Scientist: The target is a semialdehyde dehydrogenase NAD-binding domain-containing protein from saccharomyceta, and the binder is a small designed protein of 93 residues.
Target sequence: MNPKVFITGVTGFIGGDILYCIAHAHPDWEVSCLVRSPDKGAQVQQAYPQVRLVHGTTDDADLLETEASAADIVFHSAASDEHVPSAQAIVRGLSRRRRFAADGGGPGYYIHTSGAFALATETLATGKYGERFDKQYDDWEHVDELISLPDEAPHRRVDKVVLAADPARVRTAIVAPAVIYGQGRGPVKTKSAPLFEAFLRHRRVVTVGKGDNIWHNIHVQDLSQLYLRLGEAAASGGGNATWNDQGYYLAENGFYVNREMLALAARILYAKGLVASPTVEAVTPEESESILPWLKVMIGVDSRGIALRGRKLLGWQPTMPSFEDELEKSLVIDARDLGLL
Starting binder sequence: SKERNERLIEKLKKLKKQTRKLVKVLEERVDDDNIDDDEAEEYEEMIKFLKKMIKIVEELIEAVENGDDDDDDVEDELKKIIFRIIVLVWDSF

Folding the sequences together gives this model.
């Protein structure tokens, strides 16, 4: 029997690529998609005629609960990392799904998108932007730390709702992607941060403080493969995946030290005549405000997490080009979008 | 104390200024001829949210100036506003 799958965020960067993977790998799965924009919904329907559109938003709690109650598997990526009511509605719906209660069916499956910004807790607590902390998380031997992050951690409020689900009724997986790059295959093909717009407009590249802080990264197409493998595990009664208090999956395939990444960007942009210097200037958190408000948060937090669980349990292996290999293409796209090339 | 109130008002005014600057950045992006319609809609929702945060900050400044609220309660609300903006910034930029 083919699973009934409900997907939110299919017109966005992450969710669009999830839908691509599912629709191509499993064209016989019954897929319903939450769409807010009629024009974007029409694009989804044109690309995937077999998909049922569900018109609404993440604020439509009764709609989400109803759709989740009819589903076997829910992928929730529409504003999921910080939207408590939609996560609550999905858990309620999956807890009450008719196949579980009436016909001796198994639990429902909830694959939730969070984010590795949750791991920036030391920077946010101390205000030490541009600095590297000793703390490094992993989703295997130290997964207990990820599911018990302090209440002040980003995304924690929603993650707690997901983790509180009754595992007899709802098996949950939290996917916490690192910084996502590359081109997706949904309606949103790329996600340019205004970071490089600010650098291009000011013709300078800066770090906040020393730029010793670390980010991990993941190509969007490698990320969506992790979701596909989780969905396949869910469709086979849990498969080799782990769920609930063992269902936290970081997604990353490499890291960079921020000053080193920005130095590479500065050299590329300078070679193209787009910035005034091939070098990176260090500015204080206070000075960074004149370049872009909140720049210290965008480039100055330390977020260190190693993705082991998907690799070990699901055979998930990233294959896309590295962030460094894709950086020039990304910068050219940003410059062209601003009319500078 | 009077010194604590002055420092708290300074923090609130700084947050207000920061947030207004971000609104301006987003408004300029919405007016850009090259922006995608869905991206413009997302930025408009962010602008609406940020303007709401500015309004709350203005009310907190007034409350501290008038002596209407407990400084601990104002500091708690300030932390909540900063947190919501930080998450928005990280997710959107």
């Amino acid at each position: 029997m083919n699973p009934k799958v409900f997907i939110t965020g299919v017109t966005g960067f992450i969710g669009g690529d999830i839908l691509y993977c599912i629709a191509h790998a499993h064209p016989d799965w019954e897929v319903s998609c939450l769409v807010r924009s009629p024009d974007k919904g029409a694009q989804v329907q044109q690309a995937y005629p077999q998909v049922r559109l569900v018109h609404g938003t993440t604020d439509d709690a009764d709609l989400l609960e109803t759709e989740a109650s009819a589903a076997d598997i829910v992928f929730h990526s529409a504003a999921s990392d910080e939207h408590v009511p939609s996560a609550q509605a999905i858990v309620r719906g999956l807890s009450r799904r008719r196949r579980f209660a009436a016909d001796g069916g198994g639990p429902g499956y909830y694959i939730h998108t969070s984010g590795a910004f949750a791991l920036a807790t030391e920077t946010l607590a101390t205000g030490k932007y541009g600095e590297r902390f000793d703390k490094q998380y992993d989703d295997w031997e130290h997964v207990d730390e990820l599911i018990s992050l302090p209440d002040e951690a980003p995304h924690r409020r929603v993650d707690k709702v997901v983790l509180a689900a009754d595992p007899a009724r709802v098996r949950t997986a939290i996917v916490a992607p690192a910084v996502i790059y590359g081109q997706g295959r949904g309606p949103v093909k790329t996600k340019s941060a205004p970071l490089f717009e600010a650098f291009l407009r000011h013709r300078r590249v800066v770090t906040v403080g020393k730029g010793d802080n670390i980010w991990h990264n993941i190509h969007v197409q490698d990320l969506s493969q992790l979701y596909l493998r989780l969905g396949e595990a869910a469709a086979s009664g849990g498969g080799n995946a782990t769920w609930n208090d063992q269902g936290y999956y970081l997604a990353e395939n490499g890291f960079y030290v921020n000053r080193e990444m920005l130095a590479l960007a500065a050299r590329i942009l300078y070679a193209k005549g787009l910035v005034a210097s091939p070098t990176v200037e260090a500015v204080t958190p206070e000075e960074s405000e004149s370049i872009l408000p909140w720049l210290k948060v965008m480039i100055g937090v330390d977020s260190r997490g190693i993705a082991l669980r998907g690799r070990k349990l699901l055979g998930w292996q990233p294959t896309m080009p590295s962030f460094e290999d894709e950086l020039e293409k990304s910068l050219v796209i940003d410059a062209r979008d601003l009319g500078l090339l | 104390s009077k010194e604590r109130n002055e420092r708290l008002i300074e923090k609130l005014k700084k947050l207000k200024k920061q947030t207004r600057k971000l609104v301006k950045v987003l408004e300029e992006r919405v007016d850009d001829d090259n922006i995608d319609d869905d991206e413009a809609e997302e930025y408009e929702e962010m602008i609406k949210f940020l303007k709401k945060m500015i309004k709350i900050v203005e009310e907190l400044i007034e409350a501290v100036e008038n002596g209407d609220d407990d400084d601990d309660d104002v500091e708690d609300e300030l932390k909540k506003i900063i947190f919501r903006i930080i998450v928005l910034v990280w997710d959107s930029f």
The structures and the outcomes alike are computed by a structure prediction model, and no experiment has confirmed any of them. The first substitution is Asp91 to Asn, near the end of the binder's third helix. Weaker or stronger: the binder with Asn91?

Colleague: Neither, by the prediction; it comes out about level, so the starting design remains the best design so far. The binder's Asp91 sits close to the target's Asp81, two negative charges side by side. Asn91 is neutral and is modelled hydrogen bonding to Asp81, while its backbone bonds to the target's Lys191. Relieving that repulsion looks sensible, yet it brings no predicted gain, perhaps because the original clash of charges costs little here.

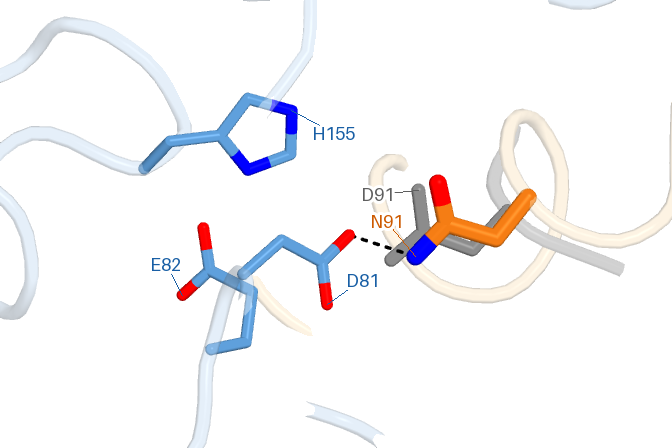
Close-up of Asp91 to Asn, with the old side chain in gray, the new one in orange, and the target's Asp81, Glu82 and His155 in blue. In every panel, a dashed line is a polar contact in that particular model; the text counts only contacts that most of the models share.

Scientist: Next is Ile85 to Arg, also on the third helix. Would Arg85 hurt how this binder sticks to the target?

Colleague: Yes, it's predicted to hurt, and by a large margin. The starting design stays in front. Ile85 rests against the target's Trp294, a broad aromatic surface. With Arg85, the model no longer settles on a trustworthy placement of the binder, so there are no new contacts to read. A likely reason is that a long, charged side chain is a poor replacement for a greasy one at a nonpolar contact.

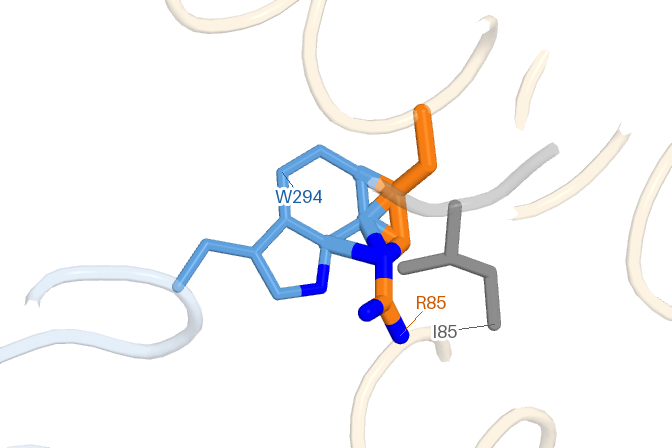
Close-up of Ile85 to Arg, with the target's Trp294.

Scientist: The third round makes four substitutions at once: Asp38 to Leu and Glu42 to Lys on the second helix, with Phe83 to Tyr and Val89 to Phe on the third. When comparing with the best design so far, has this version improved binding to the target?

Colleague: No, predicted binding declines sharply, and the starting design is kept. Before the change, Asp38 forms a salt bridge with the target's Lys40, Glu42 lies at the edge of contact with the target's Arg36, Phe83 covers the target's Glu152, Ala153 and Pro154, and Val89 touches its Trp294 and Met298. Afterwards the binder has no reliable modelled position. Giving up negative charges opposite Lys40 and Arg36 may contribute, but four changes made together can't be told apart.

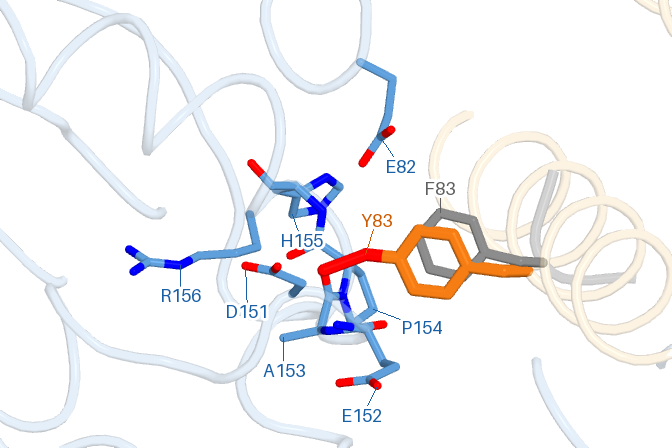
Close-up of Phe83 to Tyr, one of the four substitutions, with the target's Glu82, Asp151, Glu152, Ala153, Pro154, His155 and Arg156.

Scientist: Back to position 91, this time Asp91 to Glu. Weaker or stronger: the binder with Glu91?

Colleague: Neither; the prediction puts it about even, and the starting design is still the best design so far. Glu91 keeps the negative charge near the target's Asp81, and its backbone picks up a hydrogen bond to the target's Lys191. The charge is unchanged and the side chain only slightly longer, which probably explains why so little happens.

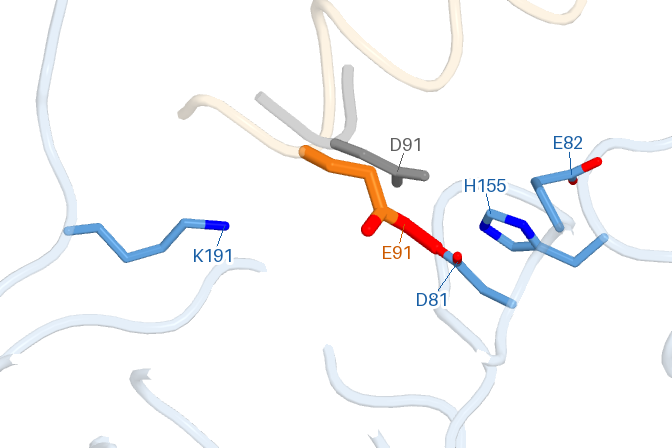
Close-up of Asp91 to Glu, with the target's Asp81, Glu82, His155 and Lys191.

Scientist: Now the first helix, with Leu22 to Gly. Would Gly22 hurt how this binder sticks to the target?

Colleague: Yes, it's predicted to hurt, though less severely than Arg85 did. The starting design carries on. Leu22 lies against the target's Pro293, and with Gly22 the model loses confidence in where the binder sits. Glycine has no side chain to cover the proline, and it also tends to loosen a helix; either could be behind the drop.

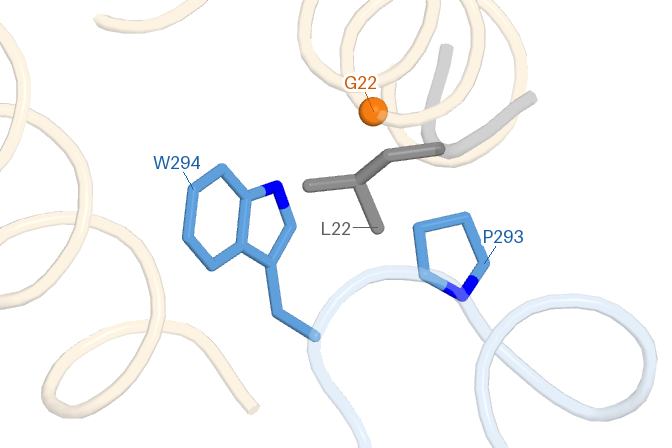
Close-up of Leu22 to Gly, with the target's Pro293 and Trp294.

Scientist: Val87 to Leu, on the third helix. When comparing with the best design so far, has the Leu87 version improved binding to the target?

Colleague: No, predicted binding is on a par, so the starting design holds its place. Val87 touches the target's Glu82. The larger Leu87 keeps that contact and reaches the target's Phe117 and Pro154 as well. Elsewhere, the binder's Glu39 ends up near the target's Glu197, bringing two negative charges together. That may offset the extra nonpolar contact.

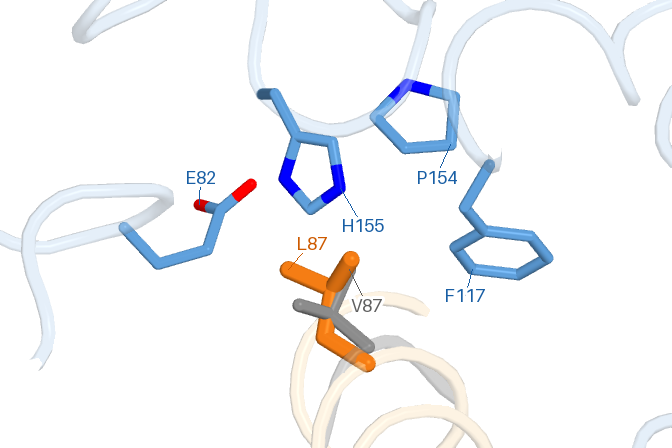
Close-up of Val87 to Leu, with the target's Glu82, Phe117, Pro154 and His155.

Scientist: Phe83 to Tyr, now by itself. Weaker or stronger: the binder with Tyr83?

Colleague: Stronger, by the prediction, and it becomes the new best design so far. Phe83 packs against the target's Glu152, Ala153 and Pro154. Tyr83 keeps Pro154, gives up the other two, and is modelled hydrogen bonding to the target's Glu82 and to the backbone of its His155. The likely advantage is that tyrosine stays aromatic while adding a hydroxyl that suits polar surroundings. It also suggests that this substitution alone wasn't what sank the four-part version.

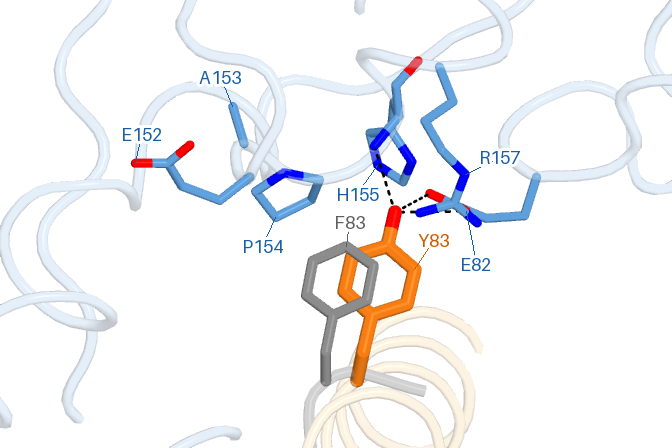
Close-up of Phe83 to Tyr, with the target's Glu82, Glu152, Ala153, Pro154, His155 and Arg157.

Scientist: With Tyr83 in place, the next substitution is Lys79 to Leu, earlier on the third helix. Would Leu79 hurt how this binder sticks to the target?

Colleague: Yes, it's predicted to hurt badly, and the Tyr83 design remains in front. Lys79 has no lasting contact with the target, yet with Leu79 the binder has no dependable modelled placement. The contacts don't explain this result.

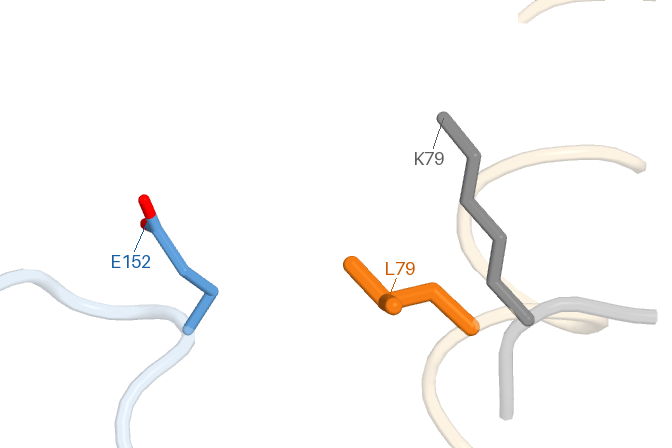
Close-up of Lys79 to Leu, with the target's Glu152.

Scientist: Ile86 to Ala, in the middle of the third helix's contact surface. When comparing with the best design so far, has the Ala86 version improved binding to the target?

Colleague: Yes, binding is predicted to improve, and the design with Tyr83 and Ala86 is carried forward. Ile86 touches the target's Phe117, Leu124, Trp294 and Val297; Ala86 keeps only Phe117 and Val297. Other parts of the binder shift, however. Lys14 gains a salt bridge with the target's Glu286, Glu41 gains one with its Arg36, and Val25 meets its Pro293. In exchange, Gln18 loses a hydrogen bond to the target's Glu289 and its contact with Trp294, and Leu22 lets go of Pro293. Perhaps the smaller side chain gives the binder room to settle differently.

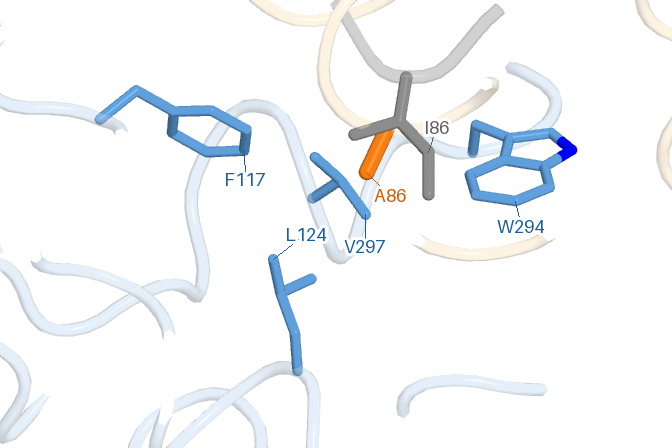
Close-up of Ile86 to Ala, with the target's Phe117, Leu124, Trp294 and Val297.

Scientist: Position 87 again, now Val87 to Ser. Weaker or stronger: the binder with Ser87?

Colleague: Weaker, by the prediction, so the Tyr83 and Ala86 design stays the best so far. In that design, Val87 touches the target's Glu82, Phe117 and Pro154. Ser87 gains a hydrogen bond to Glu82 but loses Phe117 and Pro154, and the binder's Val89 also loses the target's Val297. Serine is small and polar, so it probably gives up more nonpolar contact than one hydrogen bond repays. That fits with Leu87, which kept a nonpolar side chain and held level.

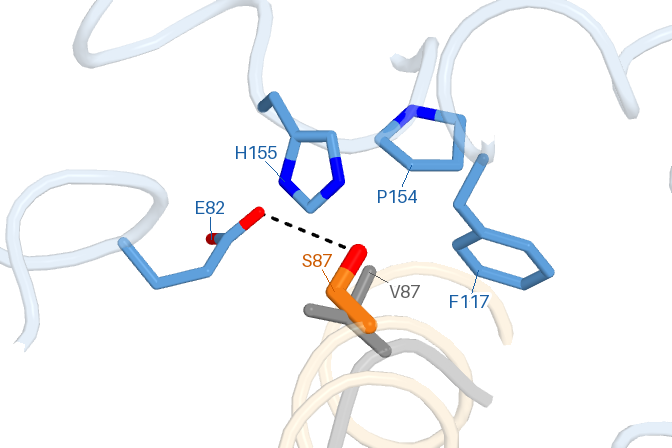
Close-up of Val87 to Ser, with the target's Glu82, Phe117, Pro154 and His155.

Scientist: Ser92 to Leu, right at the end of the third helix. Would Leu92 hurt how this binder sticks to the target?

Colleague: No, there's likely no real effect, and the best design so far is unchanged. Ser92 only grazes the target's Pro194, whereas Leu92 packs against it properly. Its neighbor Phe93 then trades the target's Pro194 and Met298 for Trp215. The new contact probably just replaces what Phe93 gives up.

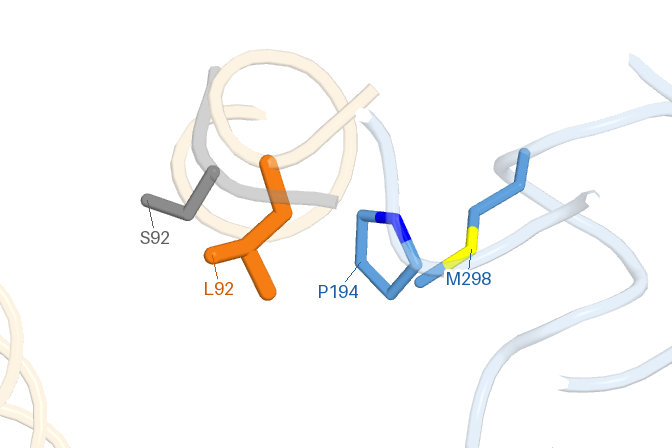
Close-up of Ser92 to Leu, with the target's Pro194 and Met298.

Scientist: Another set of four: Leu15 to Val and Thr19 to Gln on the first helix, Glu41 to Asp on the second, and Val89 to Trp on the third. When comparing with the best design so far, has this version improved binding to the target?

Colleague: No, predicted binding falls a long way, and the Tyr83 and Ala86 design is kept. There, Leu15 packs on the target's Trp294, Thr19 just reaches that same residue, Glu41 pairs with the target's Arg36, and Val89 touches its Trp294, Val297 and Met298. With all four changed, no convincing placement is left. A bulky tryptophan may not fit where valine did, but nothing here separates the four effects.

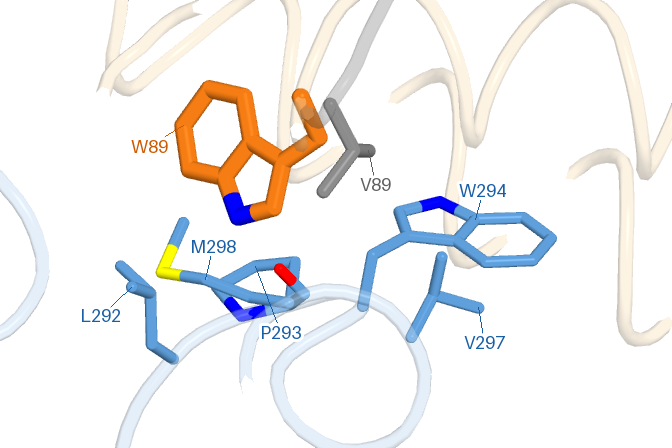
Close-up of Val89 to Trp, one of the four substitutions, with the target's Leu292, Pro293, Trp294, Val297 and Met298.

Scientist: Asp72 to Glu, near the start of the third helix. Weaker or stronger: the binder with Glu72?

Colleague: Neither; it's predicted to be about equal, and the best design so far stands. Neither side chain has a lasting contact with the target, and the charge is the same, so little change is what one would expect.

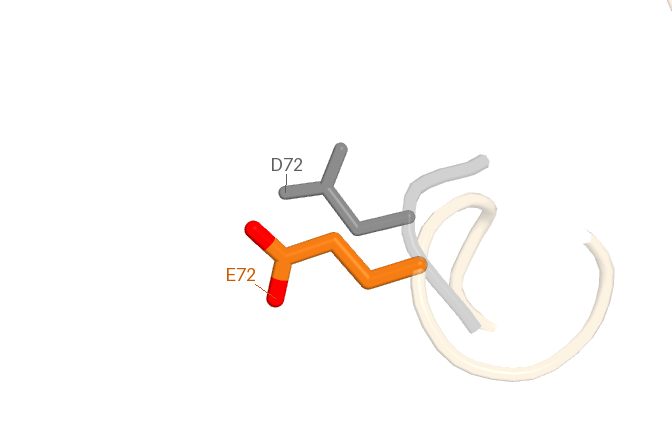
Close-up of Asp72 to Glu, with no target residue near enough to be drawn.

Scientist: Now a combination: Gln18 to Glu and Lys21 to Ala on the first helix, with Ala86 to Gly and Trp90 to Met on the third. Would these four hurt how this binder sticks to the target?

Colleague: No, they should help, actually, and this version becomes the best design so far. Glu18 still touches the target's Glu289, now with like charges close together, but it forms a salt bridge with the target's Lys296. Ala21 keeps the contact with Pro293 that Lys21 had. Gly86 only skims the target's Phe117, Trp294 and Val297. Met90 stays on Phe117, swaps the target's Val179, Trp215 and Val301 for Val297 and Met298, and is slimmer than tryptophan. The new salt bridge is a plausible contributor, but the four can't be credited separately.

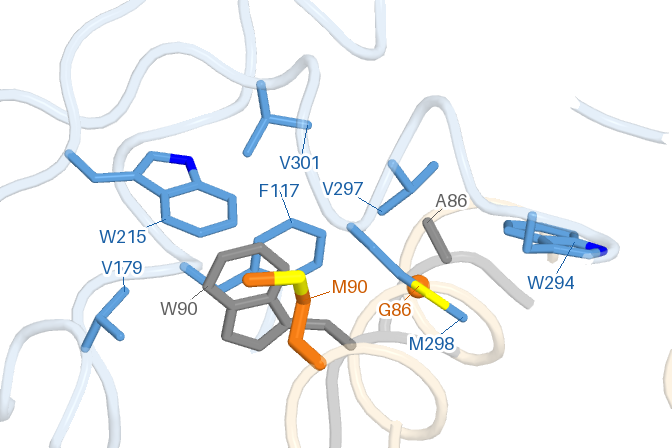
Close-up of Trp90 to Met and Ala86 to Gly, with the target's Phe117, Val179, Trp215, Trp294, Val297, Met298 and Val301.

Scientist: So which design finishes on top?

Colleague: That last one, which is predicted to be far better than the start. It carries Glu18, Ala21, Tyr83, Gly86 and Met90.
Final binder sequence: SKERNERLIEKLKKLKKETRALVKVLEERVDDDNIDDDEAEEYEEMIKFLKKMIKIVEELIEAVENGDDDDDDVEDELKKIIYRIGVLVMDSF

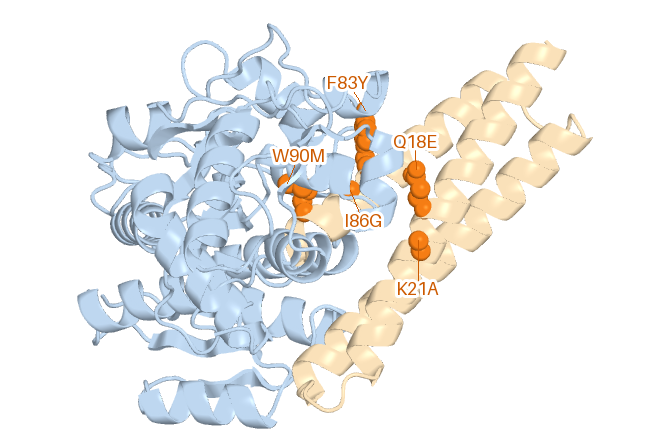
The whole final complex, with the target in pale blue, the binder in pale orange, and the side chains that differ from the start as orange spheres.

Scientist: What does this target want from a binder, then?

Colleague: The predictions favor a nonpolar core facing the target's Trp294, Pro293, Phe117, Val297 and Met298. The binder's Leu15, Leu22, Ile85, Val89 and Met90 supply it. Avoid a charge at 85 or a glycine at 22. Position 87 wants a nonpolar side chain: valine and leucine come out level, and serine is worse.

Position 86 favors something small. Alanine beats isoleucine on its own, while glycine is only known to work as part of a combination. Position 83 favors tyrosine over phenylalanine, although its hydrogen bonding partners shift from one model to the next.

Around that core, charges should be opposite to the target's: Lys14 near Glu286, Arg29 near Glu197, Glu41 near Arg36 and, with less certainty, Glu18 near Lys296. Position 91 is forgiving, since Asp, Asn and Glu all come out level, and so do the single changes tried at 72 and 92. Lys79 is best left alone, even though its contacts don't say why. Be wary of changing several contact residues together: two of the three combinations tried lose badly, and neither reveals which change is to blame.